Student: The site's standout residue is a loop arginine, met by several light-chain residues at once. It belongs to a bacterial glycosyltransferase family 2 protein, possibly just one domain of it.

The target sequence is MALVDILIPTYGRKTGLAVVLTSLFGQTFSDFNVIVSDQTKEGETYLESIEIQTLAQALRWQGHEVTLHRHLPRRGLAEQRQFLLEQSSAPYVHYLDDDVLLDPSALHAC

The starting antibody Fv is VH: EVQLQESGAELMKPGASVKISCKATGYKFTKGAIEWIKQRPGHSLEWIGEIFPKFNITYYNEKVKGKVTFTADASSNTAYMQLSSLTSEDSAVYYCARLDGDTLYWGQGTTLTVSS VL: DIELTQSPATLSVTPGDSVSLSCRASQSIDEILHWYQQKSHESPRLLIKYADELESGIPSRFSGSGSGTDFTLSINSVETEDFGVYFCQQFDQDPTTFGGGTKLDIK

Co-folded model of the target and the binder:
Amino acid sequence: MALVDILIPTYGRKTGLAVVLTSLFGQTFSDFNVIVSDQTKEGETYLESIEIQTLAQALRWQGHEVTLHRHLPRRGLAEQRQFLLEQSSAPYVHYLDDDVLLDPSALHAC
Amino acid sequence: EVQLQESGAELMKPGASVKISCKATGYKFTKGAIEWIKQRPGHSLEWIGEIFPKFNITYYNEKVKGKVTFTADASSNTAYMQLSSLTSEDSAVYYCARLDGDTLYWGQGTTLTVSS
Amino acid sequence: DIELTQSPATLSVTPGDSVSLSCRASQSIDEILHWYQQKSHESPRLLIKYADELESGIPSRFSGSGSGTDFTLSINSVETEDFGVYFCQQFDQDPTTFGGGTKLDIK
Repeated sequence: MALVDILIPTYGRKTGLAVVLTSLFGQTFSDFNVIVSDQTKEGETYLESIEIQTLAQALRWQGHEVTLHRHLPRRGLAEQRQFLLEQSSAPYVHYLDDDVLLDPSALHAC
Repeated sequence: EVQLQESGAELMKPGASVKISCKATGYKFTKGAIEWIKQRPGHSLEWIGEIFPKFNITYYNEKVKGKVTFTADASSNTAYMQLSSLTSEDSAVYYCARLDGDTLYWGQGTTLTVSS
Repeated sequence: DIELTQSPATLSVTPGDSVSLSCRASQSIDEILHWYQQKSHESPRLLIKYADELESGIPSRFSGSGSGTDFTLSINSVETEDFGVYFCQQFDQDPTTFGGGTKLDIK
């Protein structure tokens, strides 16, 4: 269990998710894990893509747990955020939308 | 049984502020978000935003930026919505609701009337 | 934001008539749309999930259809307790939005 769980809802934004995961490599704060919820349709999901899987594995190499959930059907962002919160056991959480870039020091402010 | 009890009707003057409460029972208050929804007479429902009481995390509809503030008090299982600088456009019924999976539990609504 | 346009605005019918209410989205939302009924002085009641899935406890005279941009709520043999306002809600794209409603008046 890390100090912070990073909670990332995604829906039809493969590139956005990849950018957000990439920005987590640059974080100077290291005591975090990552939980992703994807509500993209079964035939259109991208969690199994080489790009997302490679980023997840790279974050795991840095010592982070990375959990990718396909949380179907689409119920909307409010329900995705609730689902993500229920998956977290960390004392702190930080939501990132799948269109956000973090600067290297952003997690230290948590 | 999940129940959301809102505060009573409010009659306010323009420029004032008001705080509407939503007391939740029948579930663990810190487990779920409280949604806030506005309905003006003769208009559709409008999502205002939400609060996650566990960490006091809030999200607001862009259209209500600067108008609305959400808070929550876990010791009383009560969520609050504060509306500031009231105008006649704020006259509406305000609902709180809890989303649990695909089921939405609604409060009874709070009627706010803003008149000069 | 996705706009939902409901038509007609008001529909007056005799009990026993069958009616259809329209909801049109400004872009494709697949089937990711709910229908609600709101009676005077009450909170909304969920009728139909995901365009065509009848909610538990809702009478079978209600049905929904459509996908993409055009959606229909149908009521077969309207009863007097069906009067009120009917709303569609999309939750495909954030923020969730609602249609302007159709008022069903019973003659």

How should I read each step?

Tutor: All structures and binding outcomes here are computational predictions, not measurements. That arginine is R74. Target residues have no prefix, while H: and L: mark the binder's heavy and light chains, each numbered sequentially. Every step is made from, and compared with, the design predicted to be best so far, the baseline.

Student: What happens with H:A33->L + L:D92->E?

Tutor: The design is less likely to bind, by the model. In CDR-L3, the longer acid gains a salt bridge to R74 and a backbone hydrogen bond to L77, but gives up aspartate's hydrogen bond and packing with Y11. H:33 only grazes Q82 either way. Heavy-chain packing on A78, E79 and Q82 thins, which may outweigh the gains. The start remains the baseline.

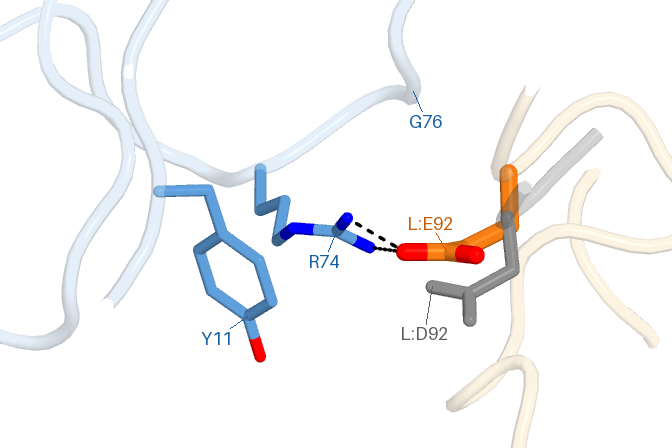
L:D92->E beside Y11, R74 and G76, with the old side chain gray, the new one orange and target residues blue. The close-ups each come from a single predicted structure, whose polar contacts are dashed; the text counts only contacts that most of the models share.

Student: And H:F55->R + L:D30->E?

Tutor: By the model, binding is less likely. H:F55, in CDR-H2, rests on a hydrophobic patch of L85, P91 and V93. Arginine keeps only V93 and hydrogen-bonds to S88 and A90, probably a poor substitute for covering that patch. In CDR-L1, L:30 trades its K41 salt bridge for bonds to Y11 and R74.

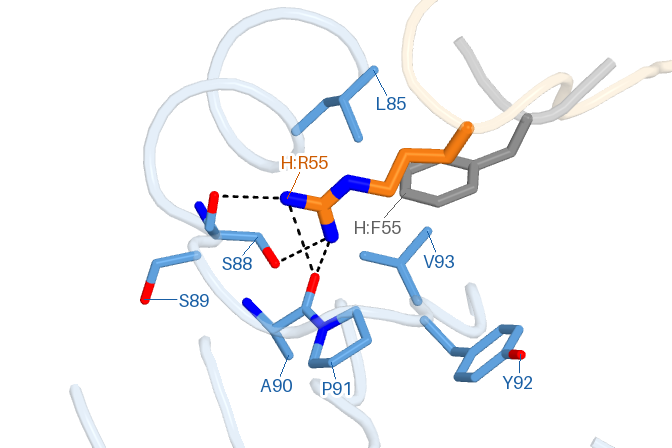
H:F55->R among L85, S88, A90, P91 and V93.

Student: What about H:F55->Q + L:Q93->D?

Tutor: The model makes this one far less likely to bind. Polar glutamine holds L85 but lets go of P91 and V93, while L:93 stays marginal. Uncovering the patch is a plausible cause, though the paired swaps cannot be separated.

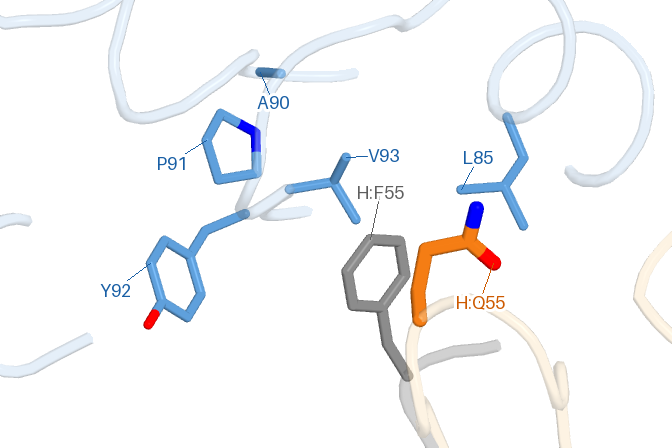
H:F55->Q near L85, P91 and V93.

Student: How does H:G101->L + L:D92->Y fare?

Tutor: It is less likely to bind, according to the model. Leucine in CDR-H3 packs against E79 and Q82, where glycine offers almost nothing. Tyrosine lies against Y11 and R74 but lacks aspartate's hydrogen bond to Y11. H:E50 loses A78 and H:L99 loses E79, so the added bulk may just displace existing packing.

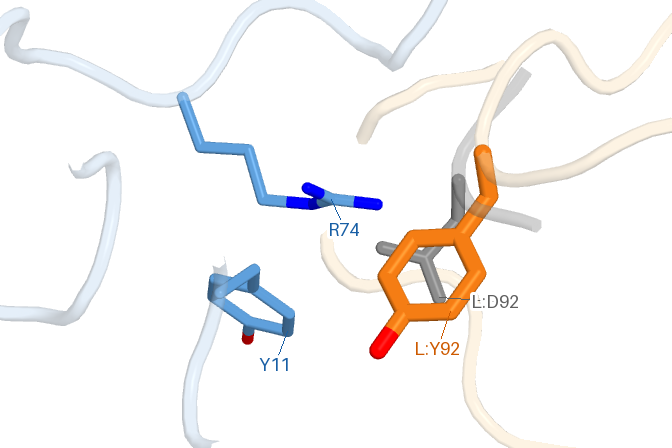
L:D92->Y next to Y11 and R74.

Student: Suppose the swaps are H:L99->K + L:E31->Q.

Tutor: Binding becomes far less likely, by the model. H:L99 in CDR-H3 touches A78 and E79 on the target's helix, and lysine retains only A78. L:31 has no lasting contact in either form. Placing a positive charge near this arginine-rich site may be costly, and H:F52 also slips off R81 and Q82.

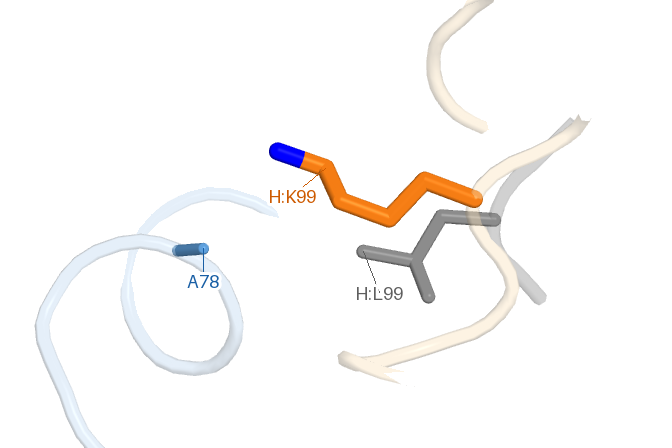
H:L99->K beside A78.

Student: What comes of H:Y59->P + L:I32->M?

Tutor: The model finds it less likely to bind. Methionine extends the CDR-L1 contact from R74 to R75 as well, but proline abandons tyrosine's packing against R81 and Y95. Proline also constrains the backbone, which could disturb CDR-H2.

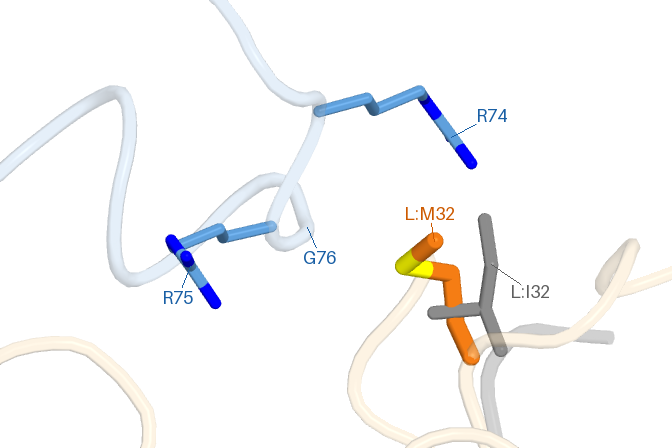
L:I32->M alongside R74, R75 and G76.

Student: And H:I57->V + H:G101->N?

Tutor: This pair is less likely to bind, by the model. The smaller valine in CDR-H2 still reaches Y95, and H:N101 gains a backbone hydrogen bond to Q82. These local contacts don't explain the decline, though packing on Q82 and E79 is lost elsewhere.

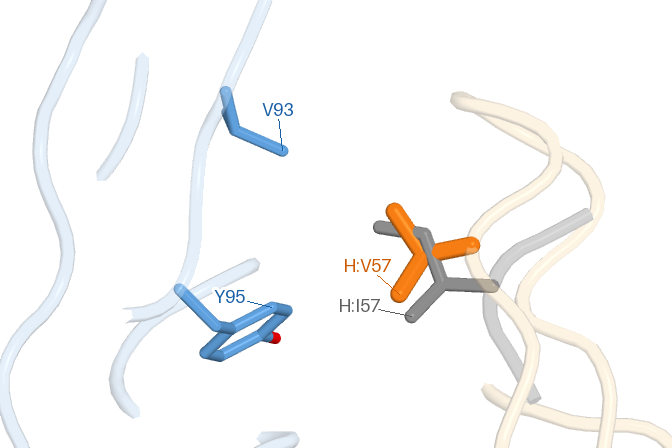
H:I57->V near V93 and Y95.

Student: What does H:E50->I + L:D92->N do?

Tutor: The design is more likely to bind, by the model, and becomes the baseline. In CDR-H2, H:50 gives up its R81 salt bridge and now only brushes A78, which H:F52 picks up. Asparagine keeps the backbone hydrogen bond to R74 and adds another bond to it, while L:D30 takes over the bond to Y11. Perhaps stripping water from the glutamate costs more than its salt bridge repays, but neither swap can take the credit alone.

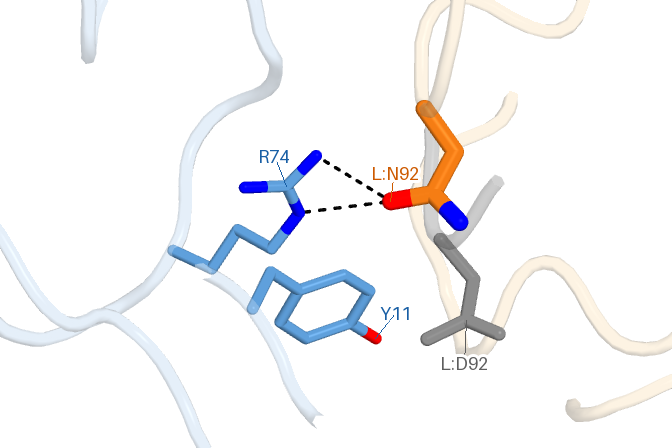
L:D92->N with Y11 and R74.

Student: From there, what about H:I57->L + L:E31->D?

Tutor: In the model, it is less likely to bind. Isoleucine in this baseline touches V93 and Y95, and so does leucine; L:31 loses only a faint contact with R74. Elsewhere H:F55 leaves P91 and L:D30 stops packing against K41, so small changes of shape may unsettle neighbours.

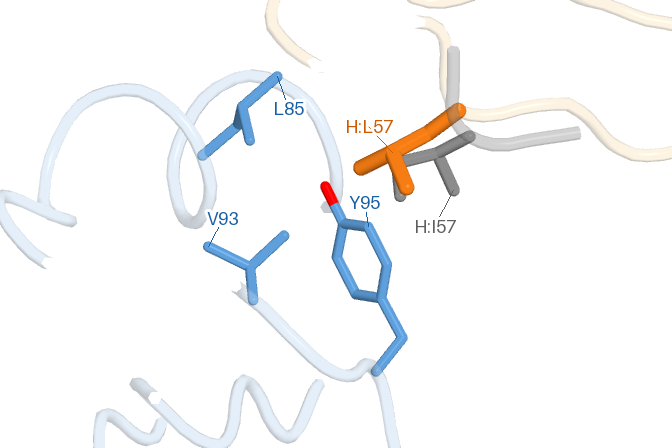
H:I57->L among L85, V93 and Y95.

Student: How about H:T30->S + L:N92->R?

Tutor: That is far less likely to bind, by the model. Serine in CDR-H1 loses just a glancing touch on Q82. Arginine lies against Y11 and R74, but replaces asparagine's hydrogen bonds with a positive charge close to R74. Repulsion and lost bonding are the likely reasons.

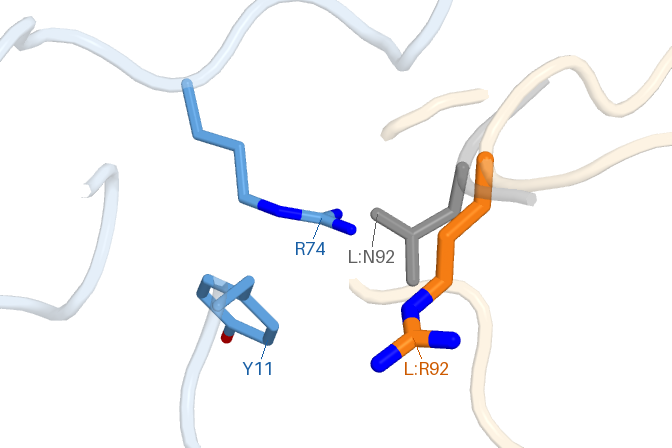
L:N92->R beside Y11 and R74.

Student: What follows from H:F55->W + H:I57->M?

Tutor: The model rates binding less likely. Tryptophan keeps L85 but meets Q82 and E86 instead of P91 and V93, suggesting that the larger ring doesn't fit phenylalanine's place. Methionine keeps V93 and exchanges Y95 for L85.

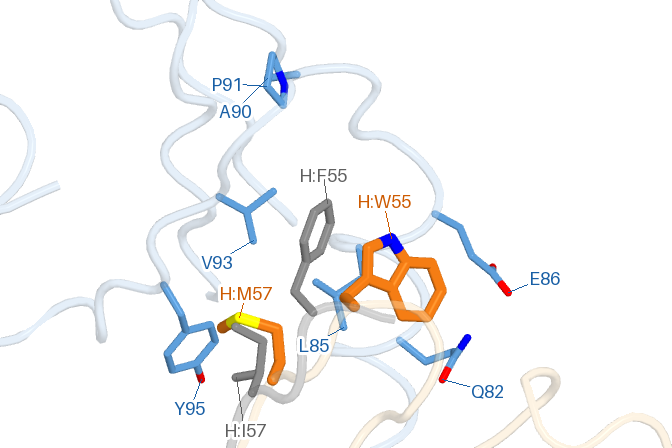
H:F55->W + H:I57->M with Q82, L85, E86, P91, V93 and Y95.

Student: And H:G32->D + L:Y50->R?

Tutor: By the model, this design is more likely to bind, so both swaps join the baseline. H:32 in CDR-H1 skims Q82 before and after. In CDR-L2, arginine packs against R75 as tyrosine does, but brings like charges together, and the salt bridge from L:E53 to R75 disappears. New packing of H:D102 on R75 and H:L99 on A78 may compensate, but the contacts don't clearly explain the gain.

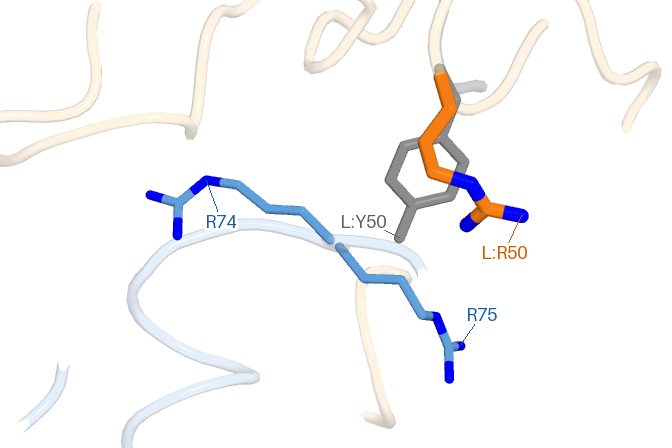
L:Y50->R near R74 and R75.

Student: What happens with H:E35->R + L:F91->V?

Tutor: Binding is far less likely in the model. Valine in CDR-L3 preserves the backbone hydrogen bond to L77 but loses the ring's packing on R75 and G76. H:35 hardly meets A78 in either form, yet reversing its charge could disturb the binder itself. Either swap may contribute.

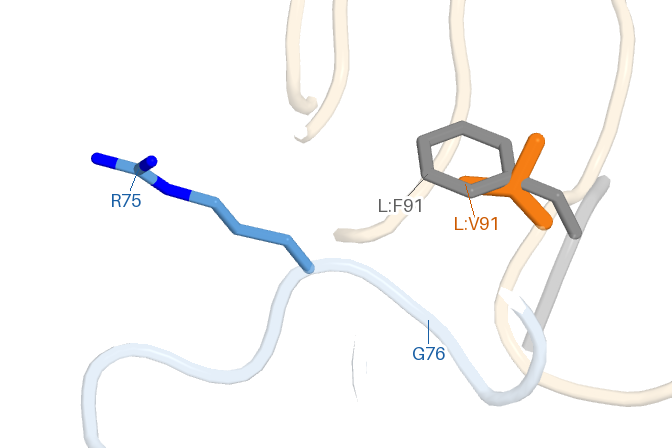
L:F91->V beside R75 and G76.

Student: How does H:F55->W + H:L99->Q turn out?

Tutor: It comes out less likely to bind, by the model. Tryptophan again leaves P91 and V93 for Q82 and E86, and H:K54 loses L85. Glutamine still touches A78, though its polar amide probably suits that methyl group less well than leucine does.

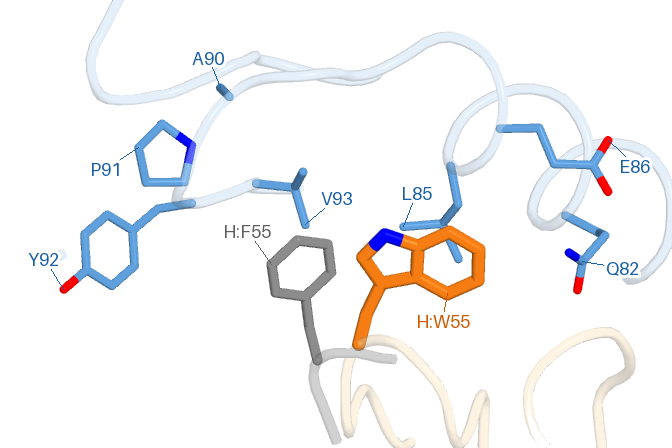
H:F55->W among Q82, L85, E86, P91 and V93.

Student: What of L:D30->Y + L:I32->V?

Tutor: The model judges it less likely to bind. Aspartate hydrogen-bonds to Y11 and forms a salt bridge with K41, whereas tyrosine merely leans on Y11. Valine maintains the R74 contact, so the missing polar bonds look like the main cost.

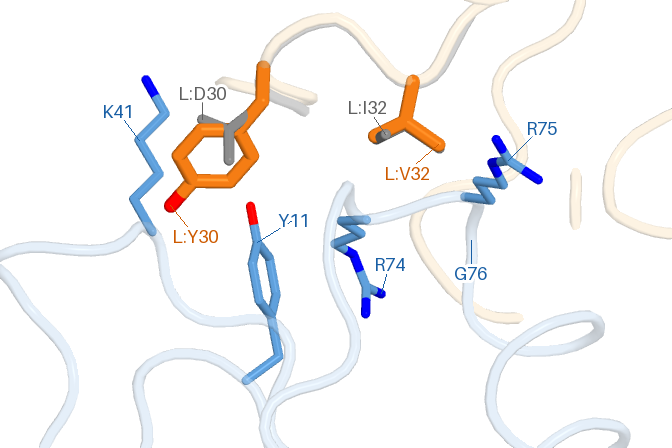
L:D30->Y + L:I32->V with Y11, K41 and R74.

Student: And H:F55->W + H:I57->Y?

Tutor: This is less likely to bind, by the model. Tyrosine adds V93 to the Y95 contact that isoleucine makes in this baseline. Tryptophan touches L85 and E86, once more missing P91 and V93. That recurring loss points to a poor fit, although tryptophan never appears as a lone swap.

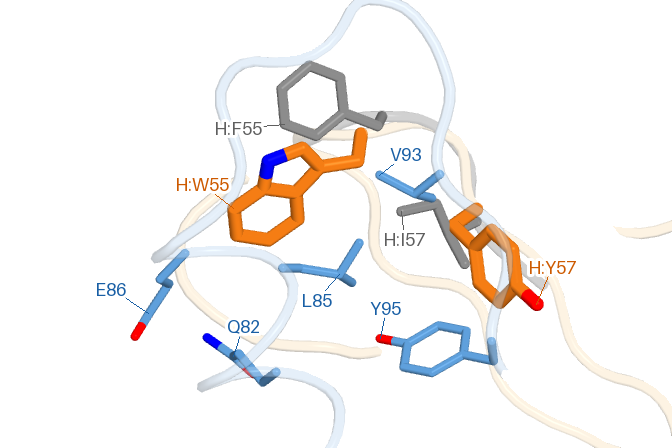
H:F55->W + H:I57->Y near L85, E86, V93 and Y95.

Student: What does H:Y59->R + L:F91->I give?

Tutor: A design that the model considers less likely to bind. Arginine keeps the packing on R81 and gains a salt bridge to D97, but sets its positive charge beside R81. Isoleucine retains G76 and the backbone bond to L77 while losing R75. Repulsion and the missing ring may both matter.

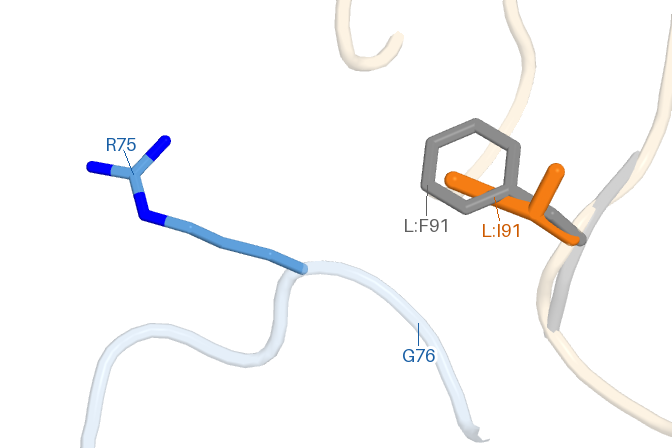
L:F91->I next to R75 and G76.

Student: Which design is best overall?

Tutor: The one carrying H:G32->D + H:E50->I + L:Y50->R + L:D92->N. By the model, it is far more likely to bind than the start, and its interface is predicted with confidence.

Its sequence is VH: EVQLQESGAELMKPGASVKISCKATGYKFTKDAIEWIKQRPGHSLEWIGIIFPKFNITYYNEKVKGKVTFTADASSNTAYMQLSSLTSEDSAVYYCARLDGDTLYWGQGTTLTVSS VL: DIELTQSPATLSVTPGDSVSLSCRASQSIDEILHWYQQKSHESPRLLIKRADELESGIPSRFSGSGSGTDFTLSINSVETEDFGVYFCQQFNQDPTTFGGGTKLDIK

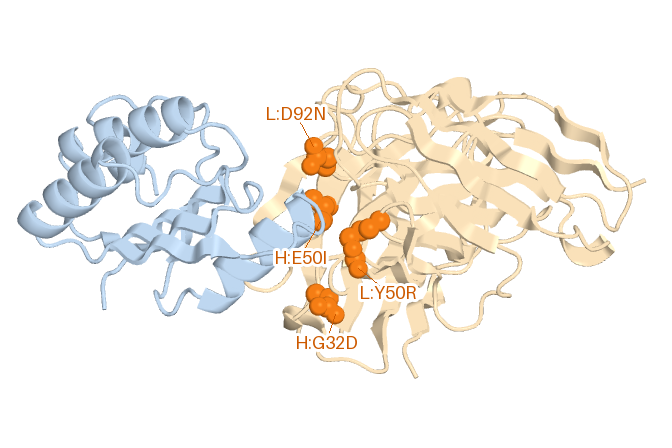
The whole final complex, with the target pale blue, the binder pale orange and side chains that differ from the start as orange spheres.

Student: So what does this target want from a binder?

Tutor: Because the swaps come in pairs, each preference is an inference. On the heavy chain, the predictions favor closely fitted hydrophobic side chains: H:F55 over L85, P91 and V93, H:I57 against Y95, and H:L99 against A78. The rings of H:F52 and H:Y59 lie along the helix at R81.

Around R74 and R75, they favor a ring at L:F91, a small neutral hydrogen-bonding side chain at L:N92, and L:I32 for packing. Acids meet the surrounding positive charges: L:D30 with K41, H:D102 with R75 and L:D94 with R81. Charge matching alone is not enough, since the favored pairs remove the acid at H:50 and put L:R50 beside R75.

The predictions argue against polar or oversized replacements for H:F55, against removing the rings at H:59 and L:91 or the acid at L:30, and against positive charges at L:92, H:99 and H:35.